Editing an antibody Fv against NADH dehydrogenase subunit E

The target is bacterial NADH dehydrogenase subunit E, possibly a single domain of it.

Target sequence: MNISVCIGSSCHLKGSYDIINVFKRMIAQNQLAEQVNLSASFCLGKCQQGVAVRIDDEIVTGVNPENAEEIFREKVMKELQ

Starting design: VH: QVQLQQSGAEVKKPGSSVKVSCKASGGGFSDYVMSWVRQAPGQGLEWMGGISASSGTTNYAQKFQGRVTITADESTSTAYMELSSLRSEDTAVYYCAQASPRTLAFIYWGKGTLVTVSS VL: SYVLTQPPSASGTPGQRVAISCSGSNSNIGDADVHWYQQLPGAAPKLLIYSQNIRMSGVPDRFSGSNSGTSASLAISRLQSEDEADYYCAAYFPEELYAVFGGGTKVTVL

Computed backbone of the complex, before any changes:
């Protein structure tokens, strides 16, 4: 499973650094290092309501540090089951 | 996608000044620190300083303090770097780069401007 | 002034692993955000590794970054001819509010 967090455009001001750190922690705590590839993207073009995150073929908008763990649980961990 | 377009190559005499421009397209100009990084022939990268476009706050590497002035014009999405009292060792390619203000990751880079200082 | 030290060169044959260290002169590098840049011959640098170990999109998984409390490292596994480039670490020190580049490492593929 591939996760890419937008760090370009306005996303770096909307918490992309903190979101990356949440995802790093979730991957380590759940031993997902071999199942999840975490990367950064220059621009995903959908930063209007928060950070854009691509999870495989889906772009999830409105991500922020406060909801990042819930989004990871719903969109990543649930799909790996 | 942000694109950075820099002004053309310049040839300068010792003791003069040079002003290099960097125009950003693709939006978000005020969200970045516009930084300047130079590279002398055969040498490494050297951070010169940057400007926060939103606040106008500048920060300069100690080596260039007093010789460099970085400015920004939000209305044209253009940053400028002026280096004074030029010497032959200032011959270099001068890059602009837009940096994340939190991490100073240089996300977008210009193609560089060659400045040659010769008598 | 703050200095980041890299080896000036590194080399390997295709398929080998090459590692490039980046160490600070005066502070704990492990607290700094460390980024890695690749500069192909004749090109501007590009961001390769963001925040210690996060690959930029499109960067092959044979590139990896790591950070210890005293140094950072870039590793290139399964070395290929197109990896021949100059590699720079850069660190941001938030208390000093500035960035510094390492001296660069020329990677040669033999």
């Amino acid at each position: 499973m591939n996760i890419s967090v937008c760090i370009g455009s306005s996303c770096h001001l909307k918490g992309s650094y903190d979101i990356i750190n949440v995802f790093k922690r979730m991957i380590a705590q759940n031993q997902l290092a071999e199942q999840v590839n975490l990367s950064a993207s220059f621009c995903l073009g959908k930063c209007q309501q928060g950070v854009a995150v691509r999870i495989d073929d889906e772009i999830v908008t409105g991500v922020n540090p406060e909801n990042a763990e819930e989004i990871f649980r719903e969109k990543v961990m649930k799909e790996l089951q | 996608q942000v694109q950075l377009q820099q002004s053309g190559a310049e040839v300068k005499k010792p003791g003069s000044s040079v002003k290099v421009s960097c125009k950003a397209s693709g939006g978000g100009f005020s969200d970045y620190v516009m930084s300047w990084v130079r590279q002398a022939p055969g040498q490494g990268l050297e951070w010169m300083g940057g400007i926060s476009a939103s606040s106008g706050t500048t920060n300069y590497a100690q080596k260039f303090q007093g010789r460099v002035t970085i400015t920004a014009d939000e209305s044209t999405s253009t940053a400028y770097m002026e280096l004074s009292s030029l010497r032959s060792e200032d011959t270099a390619v001068y890059y602009c780069a837009q940096a994340s203000p939190r991490t100073l990751a240089f996300i977008y880079w210009g193609k560089g401007t060659l400045v040659t200082v010769s008598s | 002034s703050y200095v980041l030290t890299q080896p000036p060169s590194a080399s390997g044959t295709p398929g080998q692993r090459v590692a490039i260290s980046c160490s600070g002169s005066n502070s704990n590098i492990g607290d700094a955000d460390v980024h890695w840049y690749q500069q192909l011959p004749g090109a501007a640098p590009k961001l390769l590794i963001y925040s210690q170990n996060i690959r930029m999109s499109g960067v092959p998984d044979r590139f990896s970054g790591s950070n210890s409390g005293t140094s950072a490292s870039l590793a290139i596994s399964r070395l290929q001819s197109e990896d021949e480039a100059d590699y720079y670490c850069a660190a941001y020190f938030p208390e000093e509010l500035y960035a510094v580049f390492g001296g660069g490492t020329k990677v040669t593929v033999l």

Heavy and light chains are each numbered sequentially, and residues without a chain label are the target's. All structures and outcomes here come from computation, with nothing measured experimentally.

Heavy CDR1 and CDR3 cover the target's I7–L13 stretch, F42 and Y17, and heavy R102 forms a salt bridge with D18. Light CDR2 lies across helix residues I20 and K24 and pairs its backbone with the N37–S41 strand. Each mutant is made from the running best, initially this design, and compared with it.

1. What happens with heavy Y108→H and light Y50→N? Result: The pair is predicted to destabilize the complex greatly. Heavy Y108 lies against G8 and F42 and hydrogen-bonds to the target backbone, while light Y50 covers I7 and I20. The mutant has no reliable pose, perhaps because smaller, polar replacements leave this hydrophobic surface uncovered.

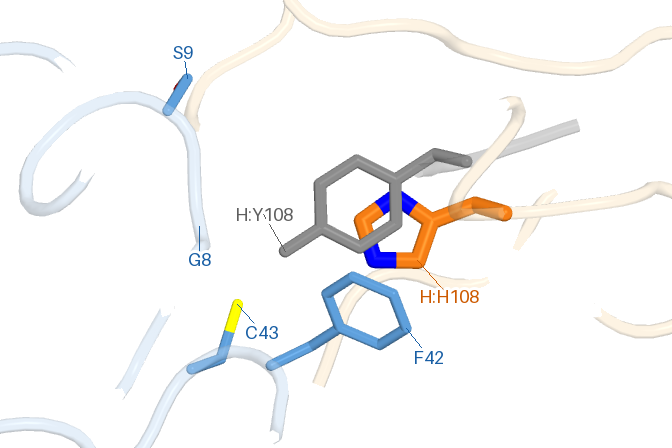
Heavy Y108→H near G8, S9 and F42, with the old side chain gray, the new one orange and target residues blue. Only one of the repeated predictions is pictured each time, with dashes for its possible hydrogen bonds; the description keeps to bonds found in a majority of the models.

2. How do heavy D31→L and light S57→R fare? Result: They come out far behind in the prediction. Heavy D31 hydrogen-bonds to S10 and H12, and light S57 pairs with the A40 backbone. Leucine loses side-chain hydrogen bonding and arginine may crowd the strand, but without a dependable pose neither can be singled out.

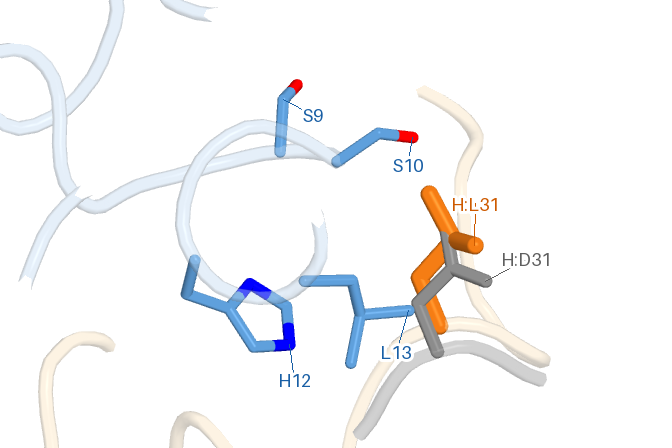
Heavy D31→L, laid onto the earlier design's pose, beside S10, H12 and L13.

3. What does light R55→Y do? Result: It is expected to hurt. The arginine hydrogen-bonds to N37 and pairs its backbone with A40. The mutant's placement is uncertain; a rigid ring may be unable to stand in for a long, flexible hydrogen-bond donor.

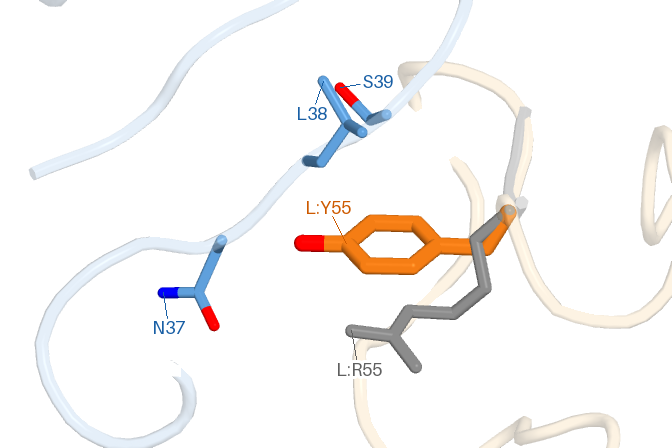
Light R55→Y beside N37, L38 and S39.

4. And heavy D31→G on its own? Result: This is predicted to weaken binding, and no trustworthy pose emerges. Glycine removes the side chain that reaches S10 and L13 and may loosen the loop, suggesting that the aspartate itself matters.

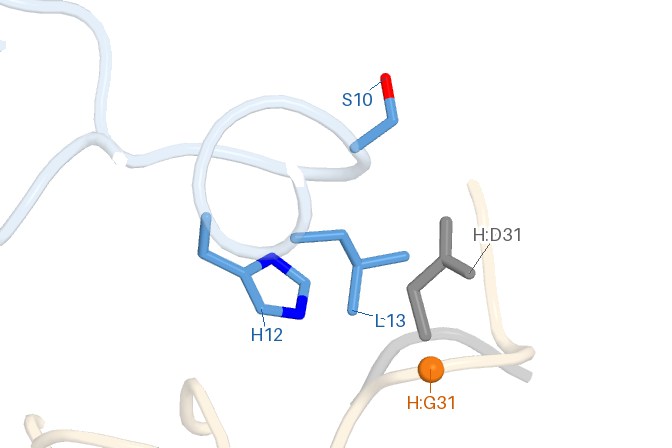
Heavy D31→G beside S10, H12 and L13.

5. What follows from heavy S100→L with light N53→D? Result: The modelled interface improves. Leucine keeps serine's contact with H12 and also reaches hydrophobic I7. Aspartate turns a hydrogen bond with K24 into a salt bridge, though light S51 loses its bond to that lysine. Either edit could explain the gain, and both enter the running best.

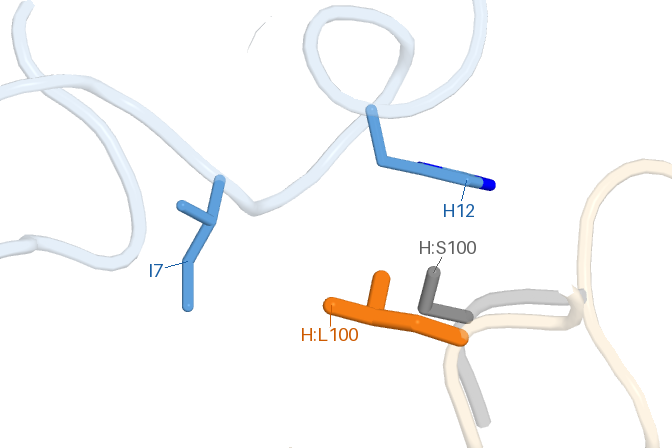
Heavy S100→L beside I7 and H12.

6. How about heavy I107→Y, light Y50→F and light S57→T? Result: The trio comes out behind in the prediction. Heavy Y107 still meets F42, light F50 trades I20 for Y17, and light T57 adds hydrogen bonds to S4 and S39. However, heavy D31 loses L13 and heavy P101 loses H12, which may outweigh the new bonds.

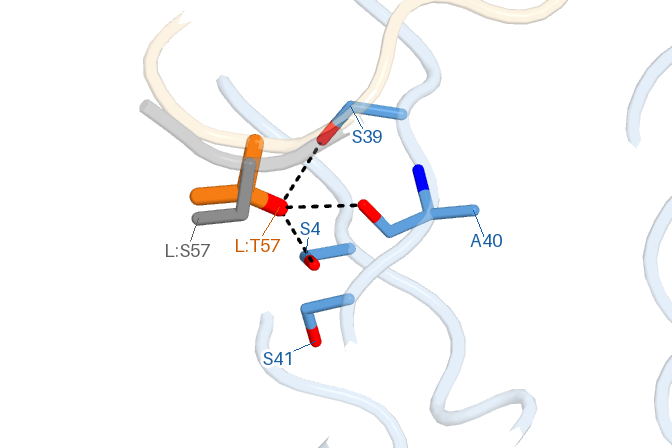
Light S57→T beside S4, S39, A40 and S41.

7. What comes of heavy T103→F and light Y50→I? Result: They are predicted to destabilize the complex. Phenylalanine extends threonine's Y17 contact to I7, H12 and I20. But light I50 gives up I20 and only grazes I7 and A40, and light D33 no longer rests against Y17. The new ring apparently cannot make up for those losses.

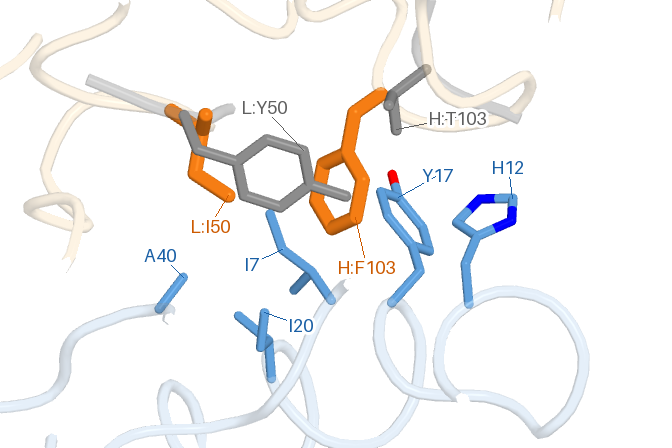
Heavy T103→F and light Y50→I among I7, H12, Y17, I20 and A40.

8. What about heavy D31→R with heavy T103→A? Result: The modelled interface deteriorates sharply. Arginine keeps the L13 contact but reverses the charge, while alanine loses Y17 and merely brushes H12. Both the charge reversal and the uncovered tyrosine are plausible costs.

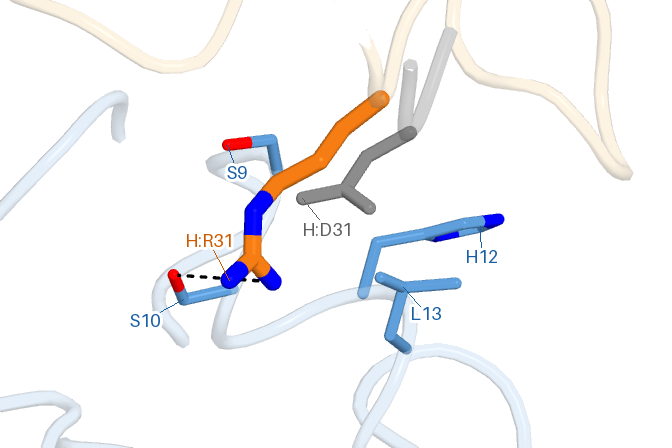
Heavy D31→R beside S9, S10, H12 and L13.

9. Where do heavy Y32→R, heavy P101→D and light D53→N lead? Result: They are predicted to weaken binding severely, with no credible pose. Charged residues replace the rings touching S9 and H12, and asparagine cannot form the K24 salt bridge. Any of these could contribute.

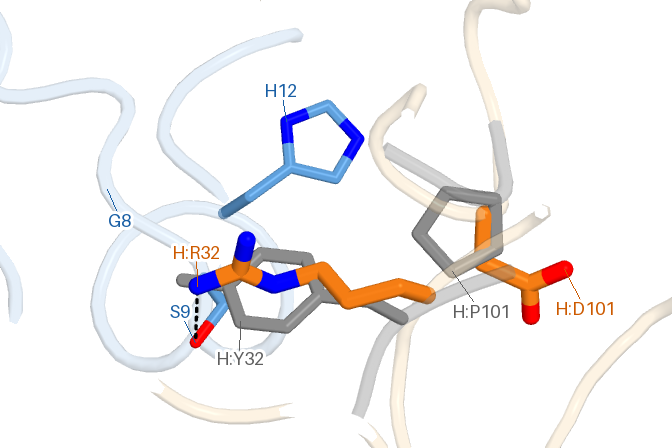
Heavy Y32→R and heavy P101→D near G8, S9 and H12.

10. How do heavy Y32→I, heavy Y108→Q and light I54→M compare? Result: The combination is expected to hurt. Heavy I32 loses the hydrogen bond to the S9 backbone, and heavy Q108 drops an already faint F42 contact. Light M54 keeps all of isoleucine's partners, so the missing tyrosines are the likelier cause.

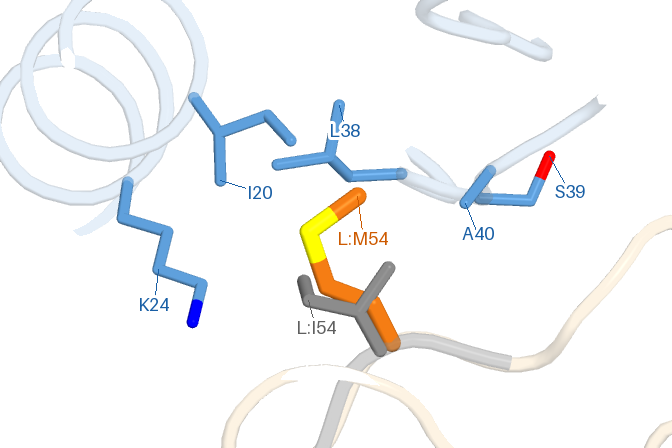
Light I54→M among I20, K24, L38, S39 and A40.

11. What is the effect of light M56→I? Result: It is predicted to stabilize the complex and joins the running best. Methionine touches I7, A40, S41 and F42; isoleucine touches only F42, which light L47 now also meets. The contacts do not readily explain the gain, though a compact, branched side chain may seat F42 better.

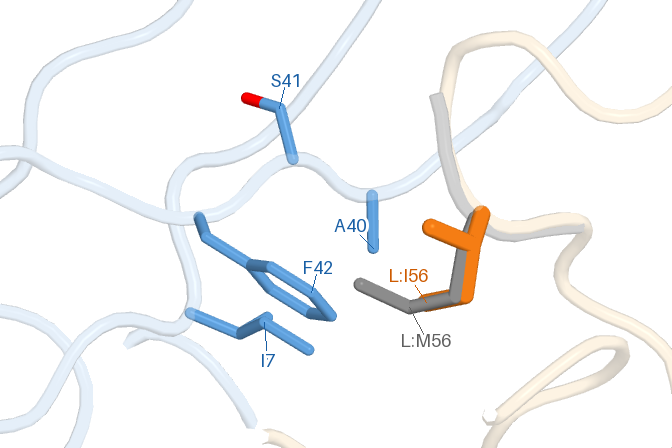
Light M56→I beside I7, A40, S41 and F42.

12. What do heavy Y32→R and heavy L100→I bring? Result: This mutant lands far behind in the prediction. Arginine keeps the S9 backbone bond and adds further S9 contacts, but isoleucine trades I7 for S9, and heavy P101 loses H12. Extra polar contact seems a poor exchange for hydrophobic cover.

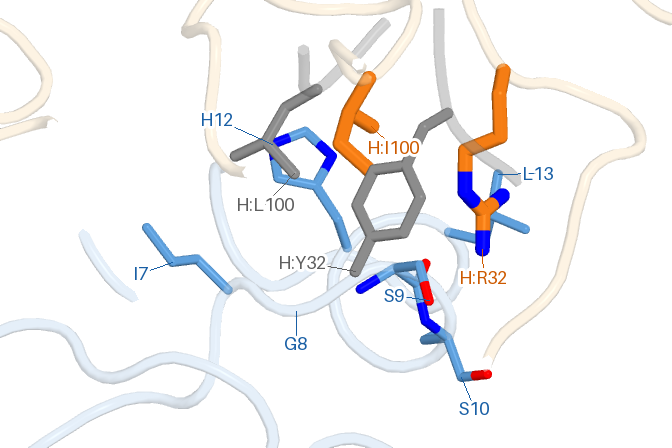
Heavy Y32→R and heavy L100→I near I7, S9 and H12.

13. What happens with heavy D31→W and light I56→Y? Result: They are expected to hurt badly, and the pose becomes unreliable. Large aromatics replace the smaller side chains touching L13 and F42, so crowding at either site is a possible cause.

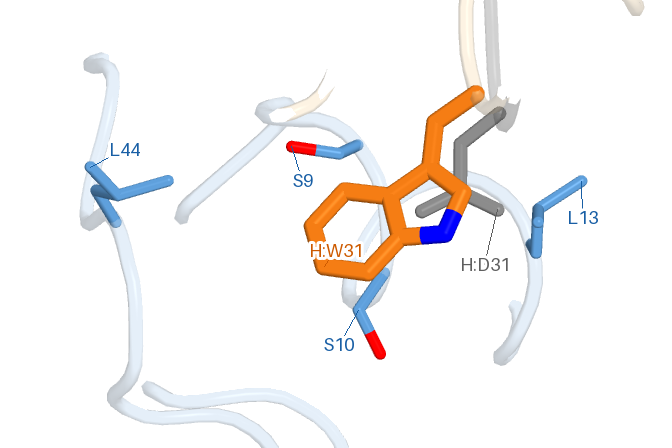
Heavy D31→W near S9, S10, L13 and L44.

14. And light D33→H? Result: Predicted binding is essentially unchanged, and the running best stays. Histidine loses aspartate's hydrogen bond to Y17 but still lies against it, and light Y50 now touches Y17 too. Ring contact may offset the lost bond.

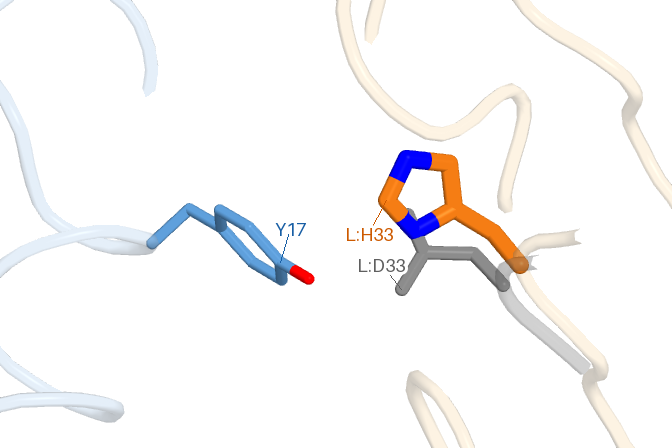
Light D33→H beside Y17.

15. How do heavy P101→Q, heavy I107→L and light D33→H fare together? Result: They are predicted to strengthen binding, and all enter the running best. Heavy Q101 makes a backbone hydrogen bond to H12 and touches L13; unlike proline, it has a backbone NH to offer. Heavy L107 reaches I7 as well as F42, and heavy D31 gains a bond to the S10 backbone. Light H33 again rests against Y17 and was neutral alone, so the heavy edits probably supply the gain.

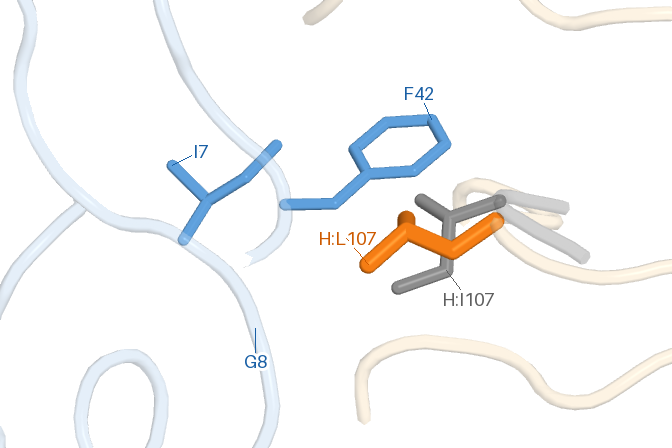
Heavy I107→L beside I7, G8 and F42.

16. What follows from heavy L100→A, heavy Q101→P and light I54→L? Result: The modelled interface deteriorates greatly. Alanine falls short of I7, proline loses the H12 bond and L13, and leucine loses K24. Heavy D31 also sheds its bonds to S9 and S10. The cost may be spread across all three edits.

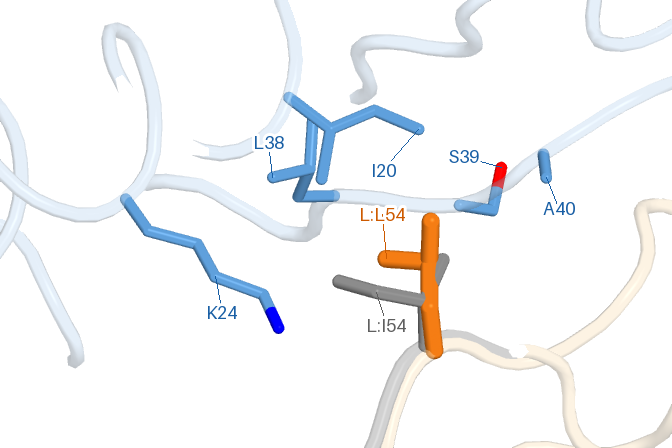
Light I54→L among I20, K24, L38, S39 and A40.

17. What about light Y50→D, light I54→M and light S57→G? Result: They are predicted to destabilize the complex severely, leaving no dependable pose. Aspartate puts a charge where tyrosine covers I7 and I20, and glycine may loosen the backbone pairing with A40. Methionine kept this position's contacts earlier, making it a weaker suspect.

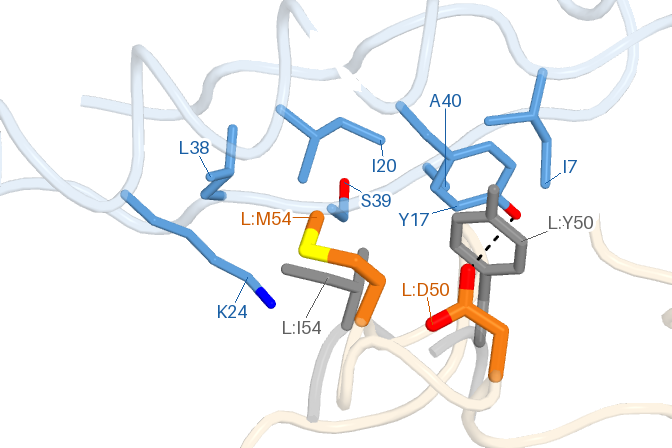
Light I54→M and light Y50→D near I7, I20, K24 and A40.

The overall best is mutant 15, which comes out far ahead of the start in the prediction, with a confidently modelled interface. It carries heavy S100→L, P101→Q and I107→L, and light D33→H, N53→D and M56→I.

Final design: VH: QVQLQQSGAEVKKPGSSVKVSCKASGGGFSDYVMSWVRQAPGQGLEWMGGISASSGTTNYAQKFQGRVTITADESTSTAYMELSSLRSEDTAVYYCAQALQRTLAFLYWGKGTLVTVSS VL: SYVLTQPPSASGTPGQRVAISCSGSNSNIGDAHVHWYQQLPGAAPKLLIYSQDIRISGVPDRFSGSNSGTSASLAISRLQSEDEADYYCAAYFPEELYAVFGGGTKVTVL

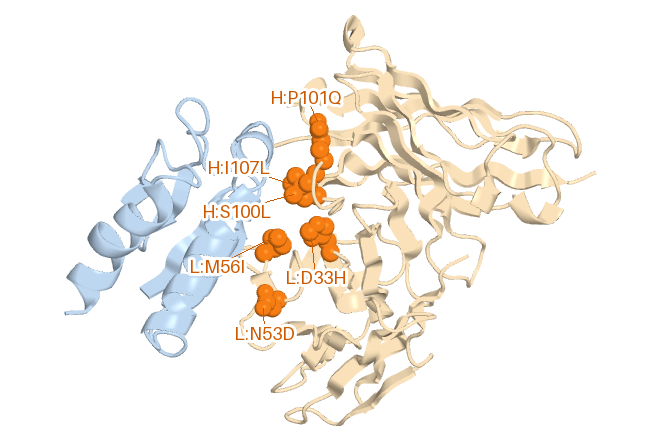
The final complex, with the target pale blue, the binder pale orange and side chains that differ from the start as orange spheres.

The predictions favor hydrophobic cover over I7, I20 and F42: leucines at heavy 100 and 107, isoleucines at light 54 and 56, and tyrosines at light 50 and heavy 108. Along S9–L13 they favor hydrogen bonding from heavy D31, Y32 and the Q101 backbone. Opposite charges meet at the helix, light D53 with K24 and heavy R102 with D18, although the latter is never varied. Light R55 and S57 hold the strand at A40, while Y17 rests against heavy T103 and accepts either aspartate or histidine at light 33.

The predictions disfavor replacing heavy D31 or light R55. Every mutant that gives up heavy Y32, heavy Y108 or light Y50 also falls behind, though always with other edits present. Avoid trading hydrophobic cover for extra polar contacts, and treat preferences drawn from combined edits as tentative.